Nanobody variants against a bacterial aldehyde ferredoxin oxidoreductase C-terminal domain-containing protein

Target sequence: MKHELWTEGEKSQTFCLSGPRGDSARGLLGPGAKLAWTCEASSYFEAMTKYYEYMGWGEYKSGFPEQDKKTYKELGWE

Starting nanobody, numbered sequentially along the chain: EVQLVESGGRLVRTGGSLRLSCAASGSLSDFSEMGWFRQAPGKEREVVALILFFIGEAWHADFVKGRFTISRDNAKNTVYLQMNSLKPEDTAVYYCAAQILRSFALYWGQGTQVTVSS

Predicted structure:
């Protein structure tokens, strides 16, 4: 599934799914928000790993890996 | 330092409803994930529901699907668990947990007791 990173200024970030599942998160964006980056991932764990790499934050470590590594297909999200 | 404070646990009858609250001392924007766990006497702690903050989606365990709903109120820095159609098997101490973005620190609340009577 495609993920979007939105930024508003230097401090505010919103990372969300493309499409309807990300609408709640995008609904919090102000009018000055810009789409900064996108990635494809099949799970929350994969998406966060790519996000951390993009930000230069090192390797993502999940506190809930059994849940985060479930694929979006396994969750029935597609 | 983050503090998580659960509230709302009480005695309810089978088939009843209950709403748990978890108030965070900081902003919910500081977390990558937040959710609810439970532990019945003599059992291991198990995950009930999680909010995956960055994708705006919630995950629910199969044993609570259709009965429990996790939600959030960012203005109040609070996460909720709406519990419907309660069963005696849902009797447990319910814990709130959150993982801090970037530091990976995992915080736990003190727990709130939910007891479902027949």
């Amino acid at each position: 599934m495609k993920h979007e990173l939105w930024t508003e200024g230097e401090k505010s970030q919103t990372f969300c799914l493309s499409g309807p599942r990300g609408d709640s998160a995008r609904g919090l964006l102000g009018p000055g928000a810009k789409l900064a980056w996108t990635c494809e991932a099949s799970s929350y764990f994969e998406a966060m790993t790519k996000y951390y790499e993009y930000m230069g934050w090192g390797e993502y470590k999940s506190g809930f890996p059994e849940q985060d590594k479930k694929t979006y297909k396994e969750l029935g999200w597609e | 330092e983050v503090q998580l404070v659960e509230s709302g646990g009480r005695l309810v009858r089978t088939g009843g409803s209950l709403r748990l609250s978890c108030a965070a001392s900081g902003s919910l924007s500081d977390f990558s994930e937040m959710g609810w766990f439970r532990q019945a006497p003599g059992k291991e702690r198990e995950v009930v529901a999680l909010i995956l903050f960055f994708i705006g989606e919630a995950w629910h365990a199969d044993f609570v699907k259709g009965r429990f709903t996790i939600s959030r109120d960012n203005a109040k820095n609070t996460v909720y668990l709406q519990m419907n159609s309660l069963k005696p098997e849902d009797t447990a101490v319910y814990y709130c947990a959150a993982q801090i973005l970037r530091s990976f620190a995992l915080y736990w609340g003190q727990g709130t007791q939910v007891t479902v009577s027949s």

All structures and binding effects here came from computation rather than measurement.

1. The E33S+A97K variant's predicted affinity sank below that of the starting design, which remained the running best. In the binder, CDR1 Glu33 had hydrogen-bonded to target Tyr60 and touched Tyr44 and Phe64, while CDR3 Ala97 also lay against Phe64. The variant could not be placed reliably, so crowding by the long, charged lysine was only one possible cause.

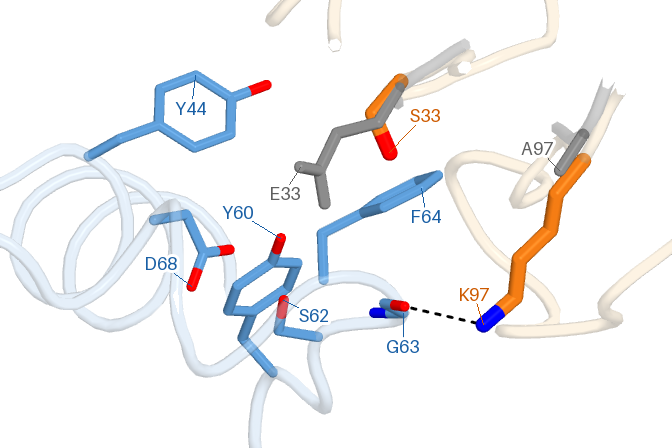
E33S+A97K near target Tyr44, Tyr60 and Phe64, with old side chains gray, new ones orange and target residues blue. Dashes in these pictures mark polar contacts in a single prediction; the text goes by what most predictions agree on, which may be fewer bonds.

2. Introducing E57I+Q99K decreased the binder's predicted affinity. Its CDR2 Glu57 had formed a salt bridge with target Arg21, and CDR3 Gln99 had hydrogen-bonded to the target backbone at Lys61 and Gly63. No dependable binding arrangement emerged. Isoleucine cannot form a salt bridge and lysine lacks glutamine's amide, so either change could have contributed.

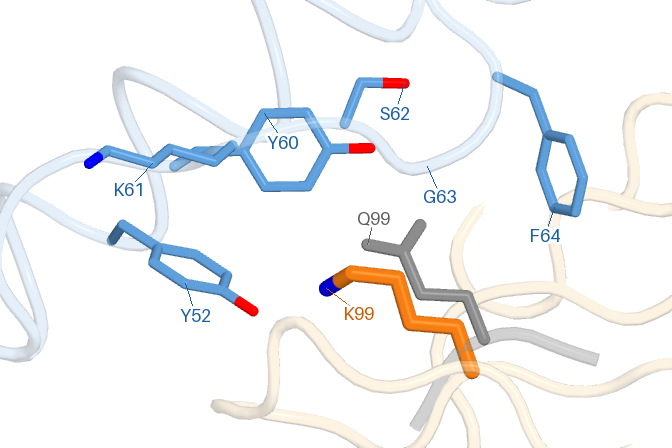
Q99K beside the target loop from Tyr60 to Phe64.

3. Carrying R102V, the binder was predicted to bind less well than the running best. Arg102 in CDR3 had rested against target Trp57. A short valine may not reach that ring, although the variant's placement was too uncertain to tell.

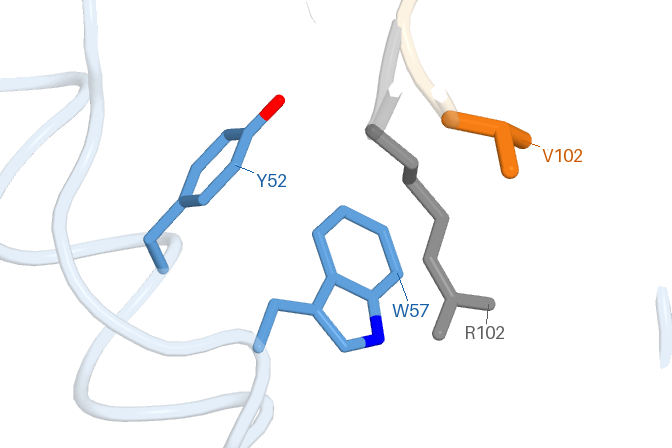
R102V laid onto the earlier design's pose, beside target Tyr52 and Trp57.

4. The F54V variant's modelled affinity rose far above the running best. In CDR2, Phe54 had contacted target Phe15, Tyr44 and Met48 and shared a backbone hydrogen bond with Cys16. Valine lost that bond but kept the packing partners and added Tyr51. Binder Ile55 and Leu101 lost contact with target Leu17 and Trp57, respectively. The compact side chain may simply have fitted this hydrophobic patch better. F54V was carried forward.

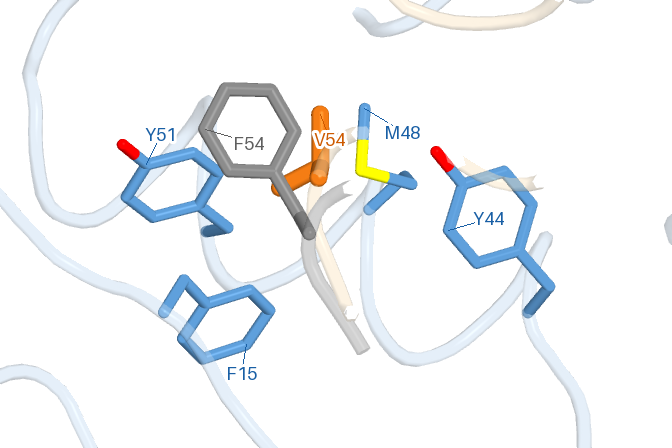
F54V among target Phe15, Tyr44, Met48 and Tyr51.

5. Introducing L52D+F104L greatly decreased the computed affinity, and the binder settled in a different orientation. CDR2 residue 52 moved from target Tyr44 to Phe64, while CDR3 residue 104 left target Tyr52, Tyr60 and Lys61 for Leu17, Tyr44, Tyr72 and Trp77. A carboxylate may have been costly to bury against aromatic rings, but neither change was tested alone.

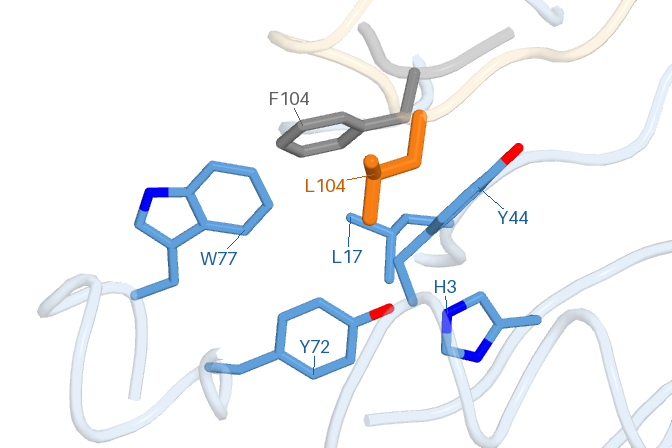
F104L near target Leu17, Tyr44, Tyr72 and Trp77, with the old binder laid onto the new pose.

6. With E57I+R102K, the binder was strongly impaired in predicted binding relative to the running best. Its Ile57 still touched target Arg21 and Trp77 and added Leu17, but the salt bridge was gone. Binder Lys102 met target Trp57 as arginine had. The missing charge pair seemed the likelier cause.

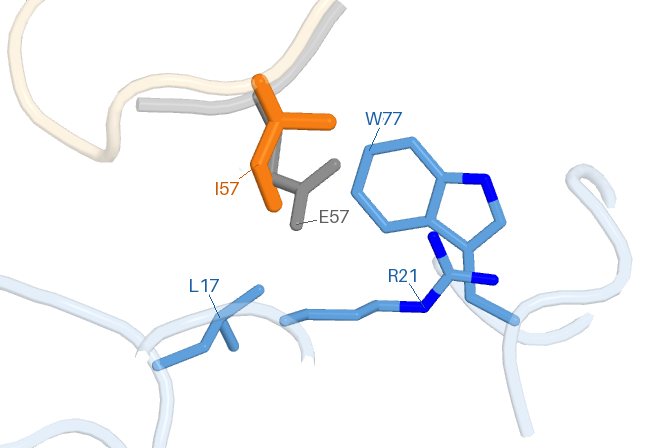
E57I beside target Leu17, Arg21 and Trp77.

7. The L52M+F104A variant's expected affinity rose above the running best. The binder's longer, flexible Met52 kept target Tyr44 and reached Trp77, while Ala104 gave up target Tyr52 and Tyr60 and retained Lys61. Binder Ile55 traded target Phe15 for Trp77, and a backbone hydrogen bond to target Tyr52 passed from binder Leu101 to Arg102. Fuller packing around Trp77 may have helped, though the two effects could not be separated. Both changes were kept.

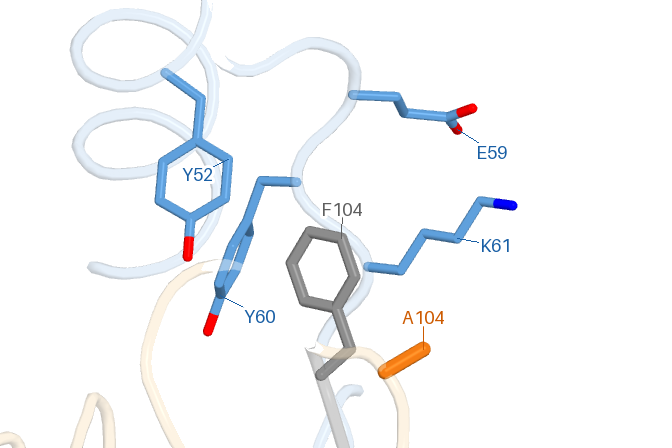
F104A beside target Tyr52, Glu59, Tyr60 and Lys61.

8. Introducing E57V+A104W sharply decreased the predicted affinity. Binder Val57 kept target Trp77 but lost Arg21 entirely, and Trp104, for all its bulk, touched only target Lys61, as alanine had. Elsewhere, binder Trp59 lost target Gln67 and Lys70, and Ile55 shifted from target Trp77 to Phe15 and Leu17. The broken salt bridge and disturbed CDR2 packing were both plausible costs.

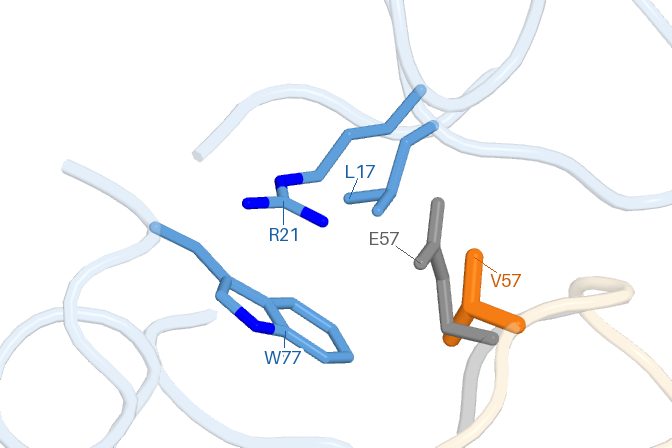
E57V near target Leu17, Arg21 and Trp77.

9. Carrying I55L+E57D, the binder was modelled to bind far more weakly than the running best. In CDR2, Ile55 had lain against target Tyr44 and Trp77; leucine kept Tyr44 but exchanged Trp77 for Cys16, Leu17 and Tyr72. Binder Asp57 preserved the salt bridge and the Trp77 contact, but no longer packed against target Arg21. Both changes conserved chemical character, suggesting that shape or reach mattered too.

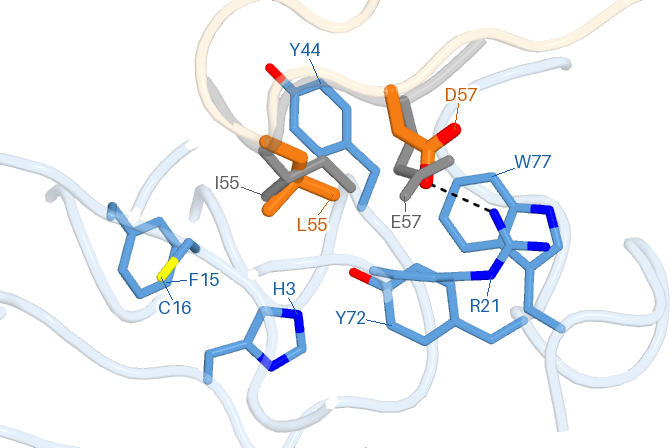
I55L+E57D among target Cys16, Arg21, Tyr44, Tyr72 and Trp77.

10. The S32T+I55L variant's computed affinity fell below the running best. CDR1 Thr32 maintained serine's backbone hydrogen bond to target Tyr44. Binder Leu55 kept target Tyr44 and Trp77 and added Leu17 and Tyr72. In CDR3, Leu101 gained target Tyr52 and Trp57, while Ala97 lost target Phe64. These contacts gave no clear reason for the decline.

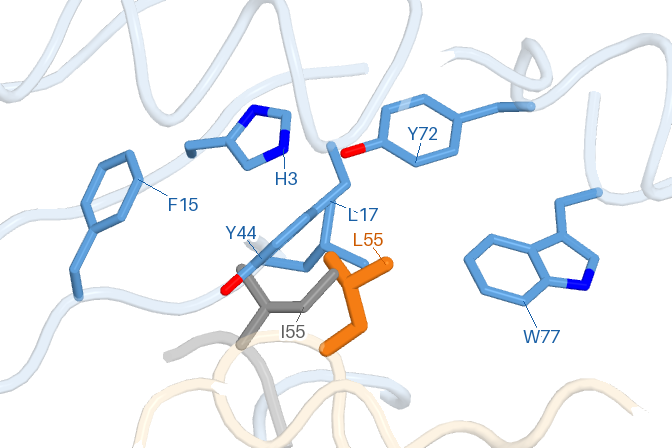
I55L near target Leu17, Tyr44, Tyr72 and Trp77.

11. Introducing E33K+L50T greatly lowered the binder's expected affinity. Its Glu33 had contacted target Tyr44 and Phe64 close to the like-charged Asp68, and CDR2 Leu50 had covered target Phe64 and Gln67. Lysine could in principle relieve the repulsion, but no trustworthy complex was obtained. Disrupted packing around Phe64 may have outweighed any electrostatic benefit.

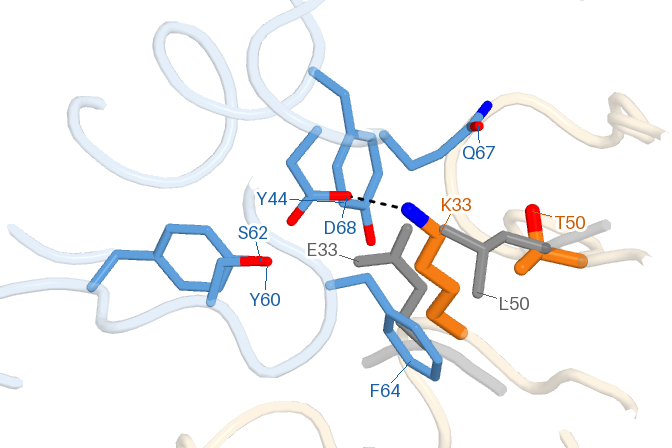
E33K+L50T near target Tyr44, Phe64, Gln67 and Asp68.

12. With the reversion V54F, the binder was severely impaired in predicted binding against the running best. Its Phe54 touched target Phe15, Tyr44, Met48 and Tyr51, as valine had, but lost a backbone hydrogen bond to Tyr44. Binder Val47 and Ala97 parted from target Gln67 and Phe64, although other contacts appeared, including a hydrogen bond from binder Glu33 to target Tyr60. The larger ring perhaps made the whole binder sit less comfortably.

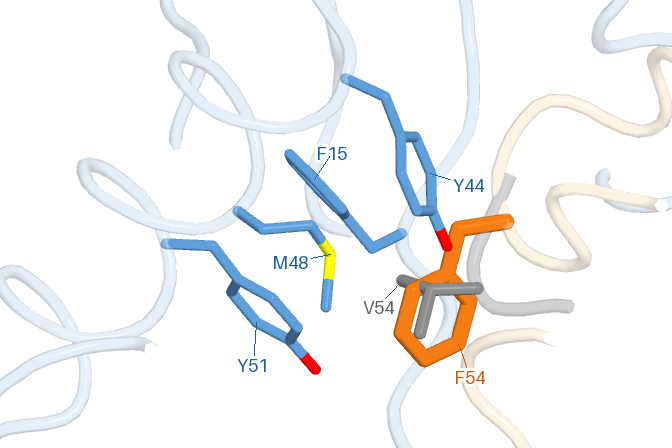
V54F among target Phe15, Tyr44, Met48 and Tyr51.

13. The I55F+E57W variant's modelled affinity sank far below the running best. Binder Phe55 kept only target Tyr44, and the new tryptophan kept only target Trp77, forfeiting the Arg21 salt bridge. Binder Met52 and Ala97 also lost target Trp77 and Phe64, respectively. The bulky aromatics appeared to disturb neighbouring contacts without gaining partners of their own.

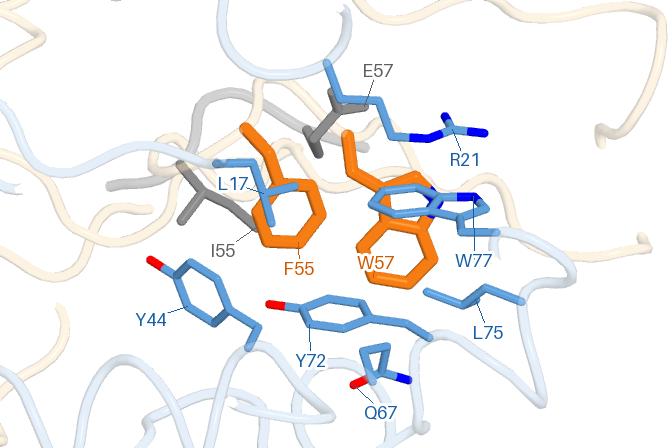
I55F+E57W near target Arg21, Tyr44 and Trp77.

14. Introducing L101V+L106Q into CDR3 steeply decreased the predicted affinity. Binder Leu101 had only grazed target Met48 and Tyr52; valine touched Trp57 and made a backbone hydrogen bond to Tyr52. Binder Gln106 kept target Gly63 but lost leucine's contact with Phe64. Nearby, binder Gln99 gained a hydrogen bond to target Tyr60 while losing its bond to Lys61 and its contact with Ser62. Removing hydrophobic cover from Phe64 and rearranging the hold on this loop were possible causes.

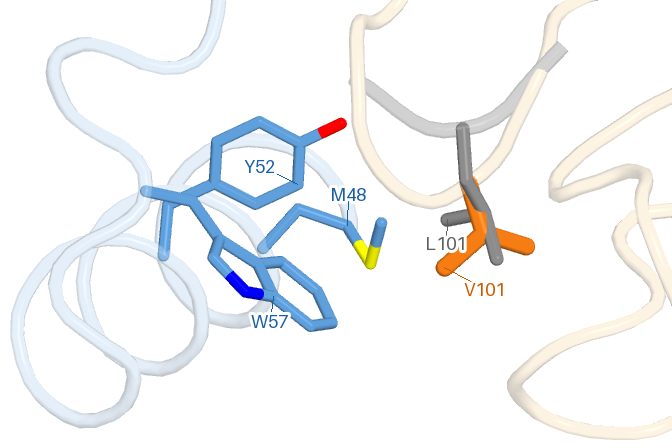
L101V beside target Met48, Tyr52 and Trp57.

15. Carrying F53L+A104N, the binder was improved in predicted binding over the running best. CDR2 residue 53 only brushed target Tyr44, before and after. Where binder Ala104 had touched just target Lys61, asparagine also lay against target Tyr52 and hydrogen-bonded to it and to the Glu59 backbone. Binder Leu101 gained packing with target Tyr52 and Trp57. The small amide's new bonds offered the likelier explanation, though F53L may have contributed. Both changes were carried forward.

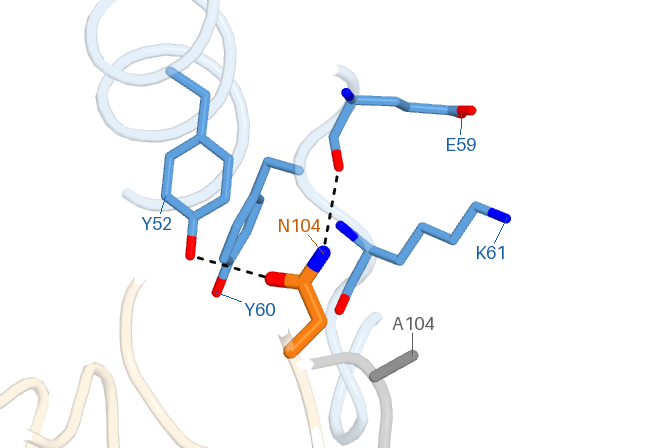
A104N beside target Tyr52, Glu59, Tyr60 and Lys61.

16. The I55V variant's computed affinity dropped far below the running best. Binder Val55 retained target Tyr44 and Trp77 and added Leu17, so its partners did not explain the loss. Being one carbon smaller than isoleucine, valine may have filled the space less snugly.

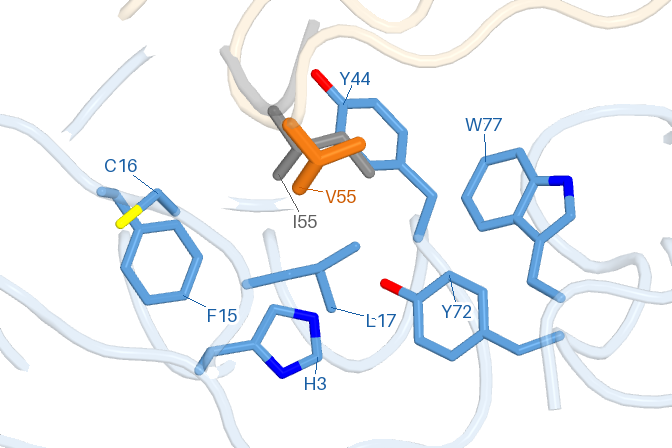
I55V near target Leu17, Tyr44 and Trp77.

Design 15 was the best overall. It differed from the start by L52M+F53L+F54V+F104N and was predicted to bind far better, with a confidently modelled interface.

Final sequence: EVQLVESGGRLVRTGGSLRLSCAASGSLSDFSEMGWFRQAPGKEREVVALIMLVIGEAWHADFVKGRFTISRDNAKNTVYLQMNSLKPEDTAVYYCAAQILRSNALYWGQGTQVTVSS

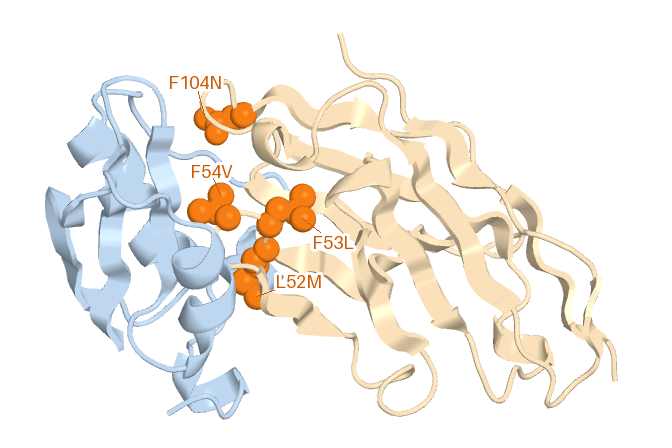
The whole final complex, with the target pale blue, the binder pale orange and side chains that differ from the start as orange spheres.

The predictions favored closely fitted aliphatic side chains in CDR2 against the target's hydrophobic surface of Phe15, Tyr44, Met48 and Trp77. Single changes supported valine over phenylalanine at binder position 54 and isoleucine over valine at 55. Paired changes supported Met52, a small hydrogen-bonding Asn104 facing target Tyr52 and Glu59, and binder Glu57 opposite target Arg21. Every design replacing that glutamate fared worse, though each carried a second change.

Along the target's loops, the predictions favored keeping binder Arg102 against target Trp57, binder Gln99 bonded to the target backbone at Lys61 and Gly63, and binder Glu33, Phe37, Leu50, Ala97 and Leu106 around target Phe64. They disfavored large aromatics at binder position 54 and, on paired evidence, at 55, 57 and 104, as well as new charged or polar groups beside Phe64. Touching more target residues did not in itself mean better predicted binding.